# Designing a minibinder against a Natrinema twin-arginine translocation signal domain-containing protein

How can a small helical protein grip a surface of strands and loops where greasy side chains lie among charged and polar ones? It must cover the nonpolar groups without stranding a buried charge or hydrogen-bonding group. That was the problem posed by this twin-arginine translocation signal domain-containing protein from Natrinema.

Target sequence, possibly a single domain: MDRRGFLTTIGCSSVLGFSGCSMSGKNKQVKTTHRHIKSSSVWNGISSDVSQTIFVPDVVLKNSHANIHTTIDISGPENMDLKPKKTTVMLIIDNIVDRWNREWDGSNQQSGTLAAELDGGGTVSIVSQTTFASGGSVDTTRYEELTPSSG

Starting binder, 87 residues: MSEAEKFREKLLKILEKALEKAEKEGLDDDLIILIRIFRNEVKELSDKLIDKLVKEYEKSNSKDTDDPVELFKAFYKAVSKVMVKEQ

Computed backbone of the complex, before any changes:
């Protein structure tokens, strides 16, 4: 029931291709943004059976301003009483350009939006650190290359 | 010891110095978190990825700096490019 992580409720999948925002494009679409999902995690003082997943359910890019919606999912074995305490999520382009923090409230997911001025795309990374009441933490990095939609 | 392992050890020492400097100078806590996360990532990179990191870093080049925080930033940017290409 509850928690074994099968609640990993995800967001949706790889959502960047979501959109119908390919506005009045024709059915022969030009190559769209491809997102490479490469993630690594490091566990500090906590079991590696704990899983942190960074989902990006939506990216809204308008006038060189990007809003990157992120969801952090924490799961673990059913017999482990996970008590995540705080998650910090950072967006890095050349440096840290935005972040959000959440105190956990008993759910397995926390969400927030990261904003940046993007001049046509490039390599970004999204970094999440979740700390736990036990004192341990899980660090996860997701690397992306964002490509402007063809116009 | 391989060339990649020698470079990894050098990079880890640079990252430890970057952490010491960031803590001593009271730099932003988020930067400190990021340096720690990158240090842990470097420990886990394969030798092949370390070799690619060296090449990517050398391309972007080599501004001579002894500042370990600036070195961290340059290596982080390089690894981000390597990781995307490996997809």
């Amino acid at each position: 029931m509850d928690r074994r992580g099968f609640l990993t409720t995800i967001g949706c999948s790889s959502v960047l291709g979501f959109s119908g925002c390919s506005m009045s494009g024709k059915n022969k679409q030009v190559k769209t943004t491809h997102r490479h999902i490469k993630s690594s995690s490091v566990w500090n003082g906590i079991s590696s059976d704990v899983s942190q997943t960074i989902f990006v359910p939506d990216v809204v890019l308008k006038n060189s301003h990007a809003n990157i919606h992120t969801t952090i999912d924490i799961s673990g074995p059913e017999n482990m009483d996970l008590k995540p305490k705080k998650t910090t999520v950072m967006l890095i382009i050349d440096n840290i350009v935005d972040r959000w923090n959440r105190e956990w409230d008993g759910s397995n997911q926390q969400s927030g939006t990261l904003a940046a001025e993007l001049d046509g795309g490039g390599t970004v990374s999204i970094v999440s650190q979740t700390t736990f009441a036990s004192g341990g933490s899980v660090d996860t990095t997701r690397y992306e290359e964002l490509t402007p939609s063809s116009g | 010891m391989s060339e990649a392992e020698k470079f990894r050890e050098k990079l880890l020492k640079i990252l430890e110095k970057a952490l010491e400097k960031a803590e001593k100078e009271g730099l932003d806590d988020d930067l400190i978190i990021l340096i720690r996360i990158f240090r842990n990532e470097v420990k886990e990179l394969s030798d092949k990825l370390i070799d690619k990191l060296v090449k990517e870093y050398e391309k972007s080049n080599s501004k001579d700096t002894d500042d370990p925080v600036e070195l961290f930033k340059a290596f982080y940017k390089a690894v981000s490019k390597v990781m995307v290409k490996e997809q």

All structures and outcomes here were computed, and none was tested experimentally. The binder met the target mainly through helices 2 and 4. Every substitution below was in the binder, and each mutant was built on and compared with the best design so far.

## Ile37Leu/Lys77Tyr

Ile37 in helix 2 lay against target Val127 and Asp139, while Lys77 in helix 4 formed a salt bridge with target Asp94. The pair was predicted to impair binding severely and was dropped. No reliable binding arrangement emerged. Tyrosine could not supply the positive charge, but the altered branching at 37 may also have mattered.

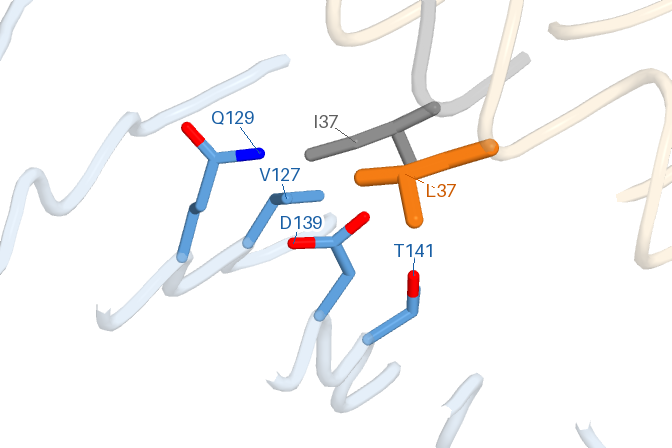
Ile37Leu near target Val127 and Asp139, with the old side chain gray, the new one orange and target residues blue. Here and below, any dashes link polar atoms that lie close in one sampled model; the text counts only contacts that most of the models share.

## Glu41Pro/Tyr76Arg

Glu41 hydrogen-bonded to target Tyr143, and Tyr76 touched target Ile92 and hydrogen-bonded to Ser125. This mutant was predicted to be deleterious and was discarded. The binder shifted, Pro41 found no stable partner, and Arg76 bonded to the backbone of target Asp94. Proline may have distorted helix 2, and arginine probably covered target Ile92 less well than a ring.

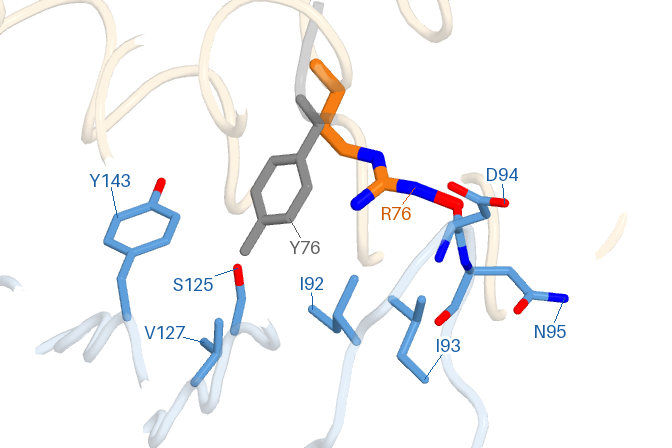
Tyr76Arg near target Ile92, Asp94 and Ser125.

## Leu49Glu/Lys73Phe/Tyr76His

Neither Leu49 in helix 3 nor Lys73 in helix 4 had a lasting target contact, whereas Tyr76 met target Ile92 and Ser125. Together the substitutions were predicted to improve binding, and all were kept. Glu49 paired with target Lys38, Phe73 rested on the target's Asp94–Asn95–Ile96 loop, and His76 still touched target Ile92. Recruiting two idle positions plausibly outweighed the lost hydrogen bond.

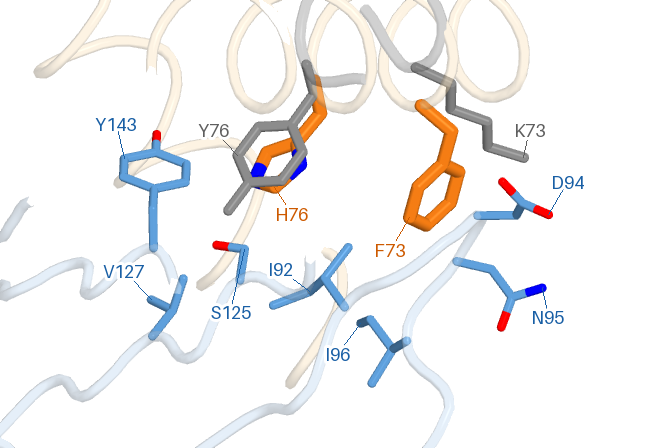
Tyr76His and Lys73Phe near target Ile92, Asp94, Asn95 and Ile96.

## Phe73Lys/His76Tyr/Ser80Thr

Phe73 covered that loop, His76 touched target Ile92, and Ser80 in helix 4 met target Tyr143. The mutant was predicted to be strongly deleterious and was rejected. Tyr76 regained its bond to target Ser125 and Thr80 stayed on Tyr143, but Lys73 only grazed the loop. Binder Asp28 also lost its salt bridge to target Arg99. The restored hydrogen bond apparently could not offset these losses.

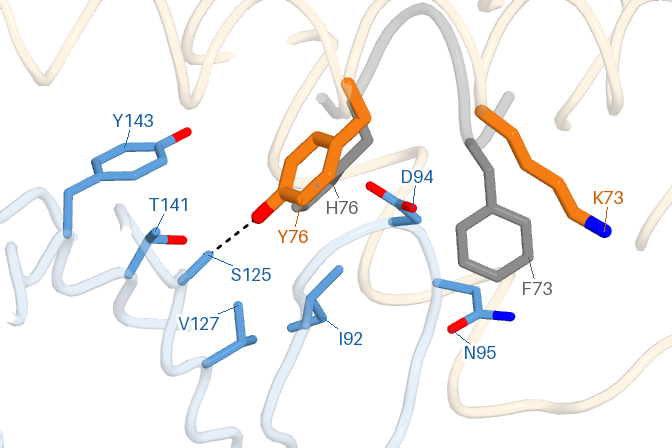
His76Tyr and Phe73Lys near target Ile92, Asp94 and Ser125.

## Asp30Trp/Leu31Ile/Ile33Gln/Met83Thr

Asp30 paired with target Arg99 and touched Met90, Leu31 brushed target Ile96, Ile33 met target Gln129, and Met83 lay on target Lys38 and Tyr143. Replacing all four was predicted to impair binding greatly, so none was retained. The complex could not be modelled reliably. Losing a salt bridge and two nonpolar contacts at once may have been too much.

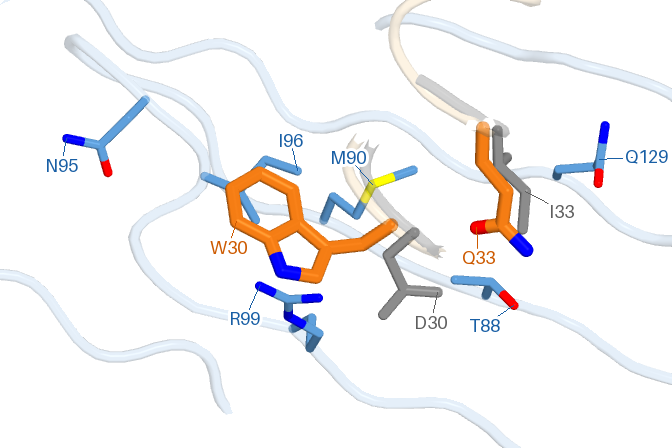
Asp30Trp and Ile33Gln, laid onto the earlier design's pose, near target Met90, Arg99 and Gln129.

## Asp28Glu/Ile37Lys

Asp28, in a loop, paired with target Arg99, and Ile37 contacted target Val127 and Asp139. The change was predicted to be neutral and was not adopted. Glu28 preserved the salt bridge. Lys37 left target Val127 but hydrogen-bonded to target Ser40 and Thr141, perhaps an even trade of nonpolar for polar contacts.

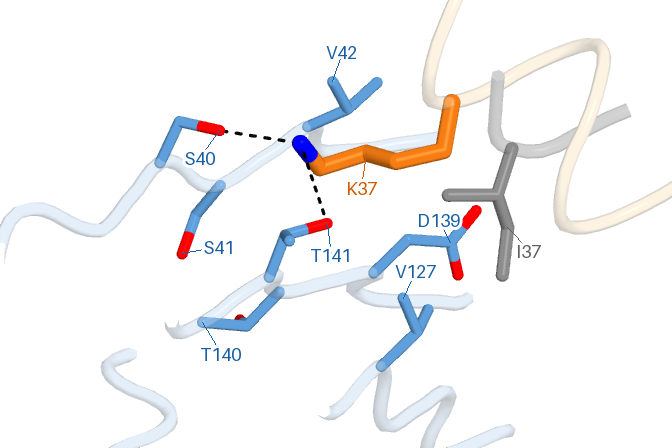
Ile37Lys near target Ser40, Val127, Asp139 and Thr141.

## Leu34Met/Asn40Gln

Leu34 in helix 2 nestled among target Met90, Ile92, Ile96 and Val127, while Asn40 hardly reached target Val42. These substitutions were predicted to impair binding sharply and were abandoned. Gln40 settled on target Val42, but Met34 retained only the two isoleucines, and binder Phe73 lost target Ile96. Unbranched methionine may have filled this hydrophobic patch less completely.

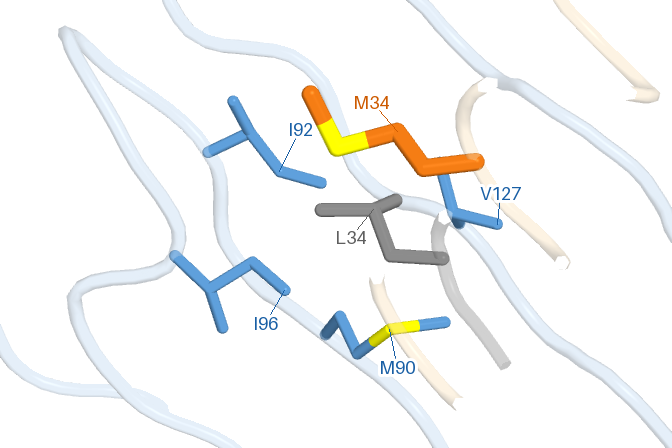
Leu34Met among target Met90, Ile92, Ile96 and Val127.

## Leu34Met/Ile37Val

Leu34 spanned the same patch, sharing target Val127 with Ile37. This combination was predicted to be highly deleterious and was set aside. Met34 lost the same contacts as before, and the shorter Val37 kept only target Asp139. The repeated pattern cast suspicion on methionine, although it was never tried alone.

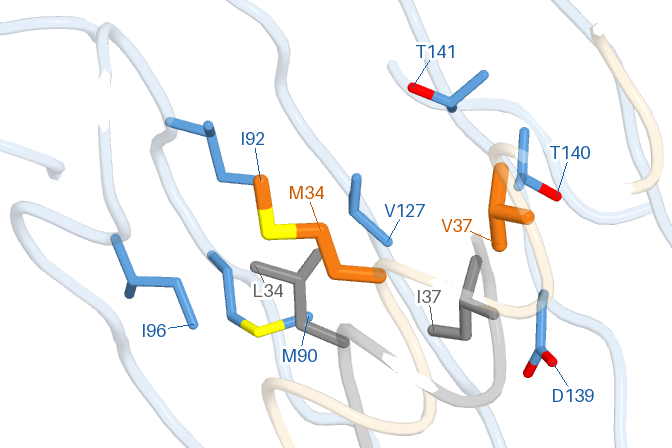
Leu34Met and Ile37Val near target Met90, Val127 and Asp139.

## Glu16Asp/Ser80Thr

Glu16 in helix 1 had no regular target partner, and Ser80 touched target Tyr143. The pair was predicted to be beneficial and became the best design so far. Asp16 remained off the interface, while Thr80 contacted both Thr123 and Tyr143 of the target, plausibly thanks to its extra methyl group. The earlier loss with Thr80 therefore more likely reflected the changes at 73 and 76.

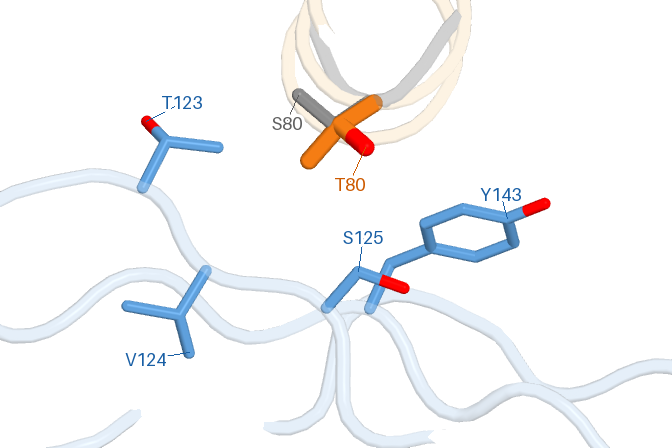
Ser80Thr near target Thr123 and Tyr143, with the old binder laid onto the new pose.

## Asn40His/Phe73Met

Asn40 skimmed target Val42, Asn44 and Asp139, and Phe73 covered the target's Asp94–Ile96 loop. The mutant was predicted to impair binding markedly and went no further. The binder moved, His40 touched target Val42, and Met73 held only target Asn95. As with lysine, a flexible chain seemed a poor replacement for the broad ring.

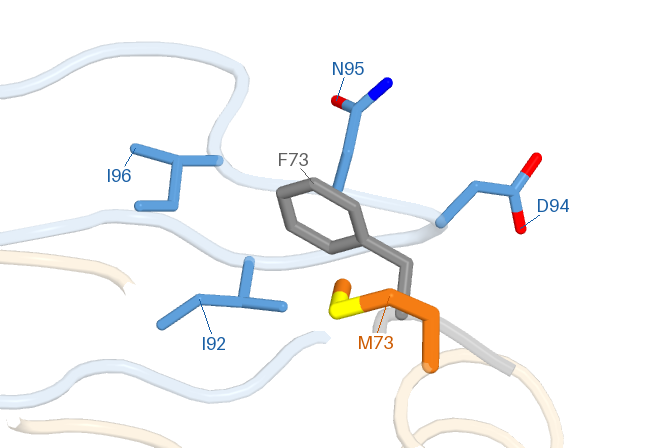
Phe73Met near target Asp94, Asn95 and Ile96.

## Ile33Leu/Glu58Asn

Ile33 in helix 2 touched target Gln129, whereas Glu58 in helix 3 made no steady contact. This pair was predicted to improve binding and was carried forward. Asn58 gained no partner, but Leu33 added target Thr88 and Met90. Leucine branches farther from the backbone, which probably helped it spread across the strands.

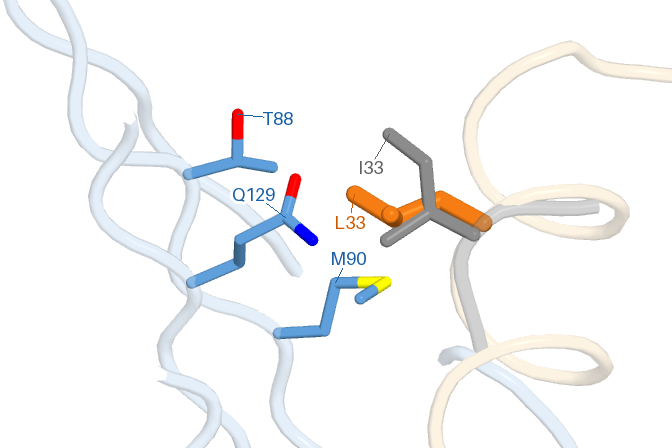
Ile33Leu near target Thr88, Met90 and Gln129.

## Glu41Arg/Val84Ile

Glu41 hydrogen-bonded to target Tyr143, and Val84 in helix 4 touched target Thr123, Tyr143, Glu144 and Glu145. Predicted binding was essentially unchanged, so neither substitution was kept. Arg41 bonded to target Ser40 and Tyr143, suggesting that either charge could serve. Ile84 contacted only the target's Thr123 and Ile37, and binder Asp28 lost its salt bridge. Gains and losses may have cancelled.

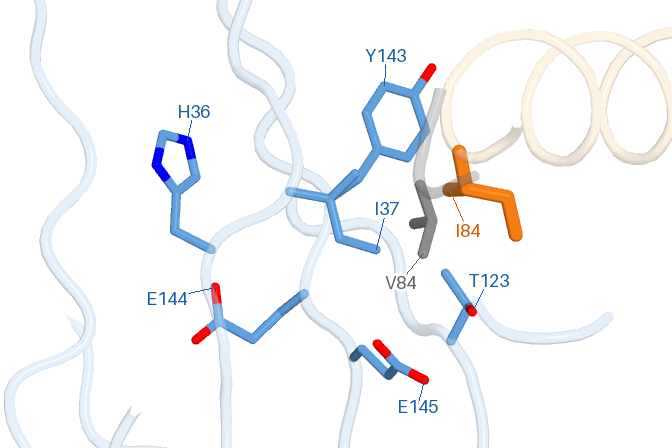
Val84Ile near target Ile37, Thr123 and Tyr143.

## Leu33Tyr/Leu34Phe

Leu33 lay on target Thr88, Met90 and Gln129, beside Leu34 in the hydrophobic patch. The two rings were predicted to be severely deleterious and were rejected. Tyr33 made only glancing contacts, Phe34 lost target Met90 and Val127, and binder Phe73 left target Ile96. Despite their size, the rings touched less, suggesting that shape mattered more than bulk.

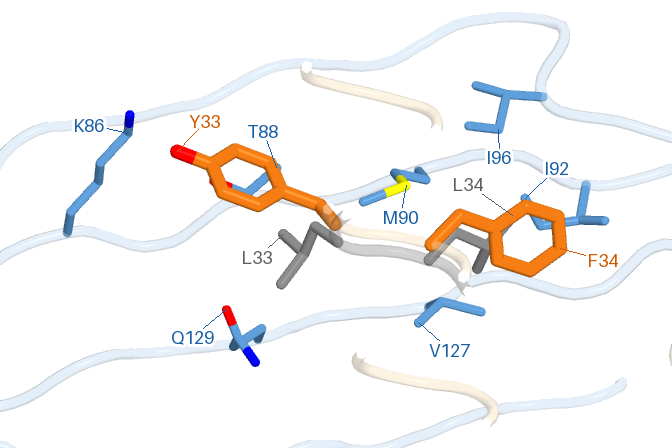
Leu34Phe and Leu33Tyr near target Thr88, Met90, Ile92 and Val127.

## Phe7Tyr/Lys43Glu/Leu71Ile/Glu86Pro

Phe7, Lys43 and Leu71, in helices 1, 2 and 4, lacked stable target contacts, as did Glu86 in the tail. The set was predicted to be beneficial and became the best design so far. Only Pro86 reached the target, brushing His36. The backbone of binder Met83 gained a hydrogen bond to target Lys38, while binder Phe73 lost target Asp94. Proline may have steadied the tail, but the contacts did not clearly explain the gain.

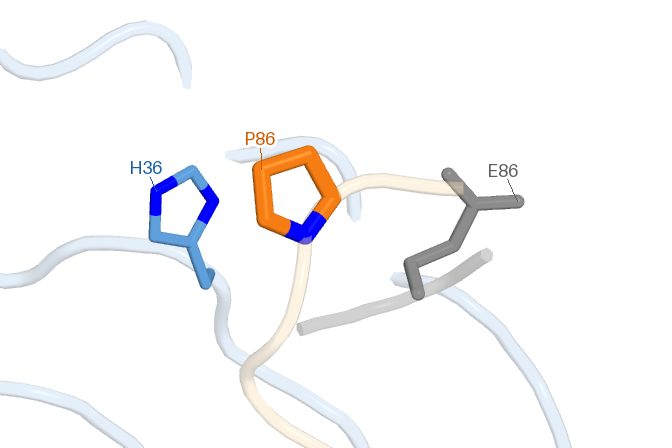
Glu86Pro near target His36, with the old binder laid onto the new pose.

## Leu33Tyr/Lys77Phe

Leu33 contacted target Thr88, Met90 and Gln129, and Lys77 paired with target Asp94. The substitutions were predicted to impair binding greatly and were discarded. Tyr33 kept only target Gln129, Phe77 traded the salt bridge for contact with target Ile93, and Met83 lost its backbone bond. Each position had now taken a ring twice, always with a large predicted loss, though never alone.

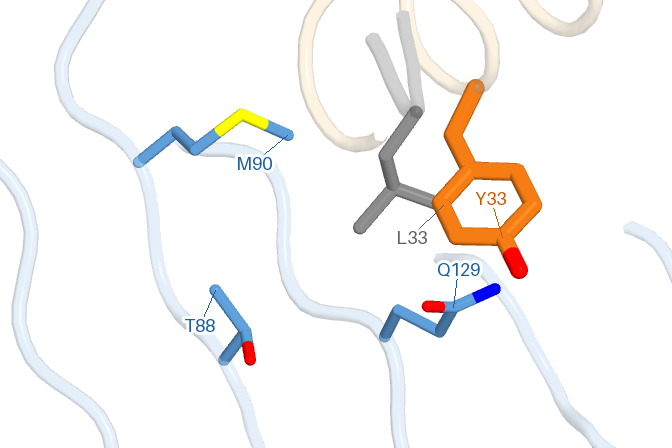
Leu33Tyr near target Thr88, Met90 and Gln129.

## Asn40Phe/Pro86Ala

Asn40 lightly touched target Val42, Asn44 and Asp139, and Pro86 brushed target His36. This mutant was predicted to be strongly deleterious and was dropped. Phe40 only grazed target Asn44, Ala86 made no lasting contact, and Met83 lost its backbone bond. A looser tail or a poorly fitting ring could have been responsible.

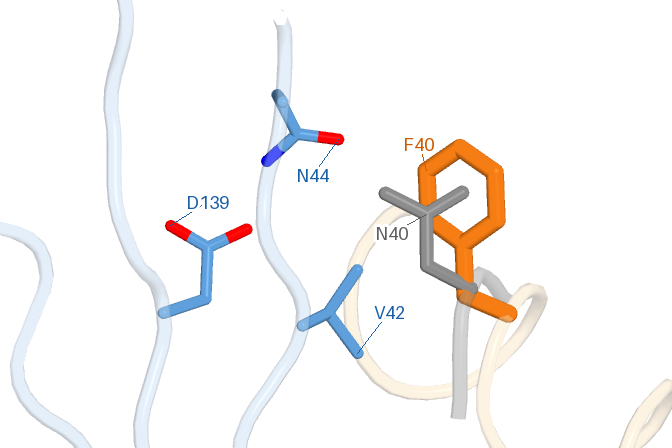
Asn40Phe near target Val42, Asn44 and Asp139.

## What this target wants from a binder

The best design overall was the one completed by Phe7Tyr/Lys43Glu/Leu71Ile/Glu86Pro. It also carried Leu49Glu/Lys73Phe/Tyr76His, Glu16Asp/Ser80Thr and Ile33Leu/Glu58Asn. It was predicted to bind far better than the start, through a confidently modelled interface.

Final sequence: MSEAEKYREKLLKILDKALEKAEKEGLDDDLILLIRIFRNEVEELSDKEIDKLVKEYNKSNSKDTDDPVEIFFAFHKAVTKVMVKPQ

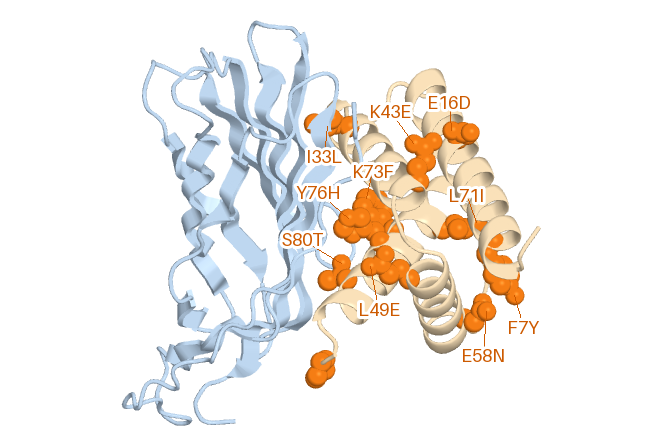
The final complex, with the target pale blue, the binder pale orange and side chains that differ from the start as orange spheres.

On helix 2, the predictions favored leucines at 33 and 34, together covering target Thr88, Met90, Ile92, Ile96, Val127 and Gln129. Position 37 suited isoleucine but tolerated lysine, and 41 suited a long side chain able to hydrogen-bond to target Ser40 and Tyr143.

On helix 4, they favored phenylalanine at 73 against target Asn95 and Ile96, histidine at 76 on target Ile92, and threonine at 80 joining Val79, Met83 and Val84 around target Tyr143. Complementary charges completed the interface, with acids at 28 and 30 for target Arg99 and lysine at 77 for target Asp94.

The predictions disfavored mutants with rings at 33, 34 or 77, methionine at 34, leucine or valine at 37, larger residues at 40, proline at 41, or flexible chains at 73. Because substitutions always came in groups, each of these preferences remained an inference.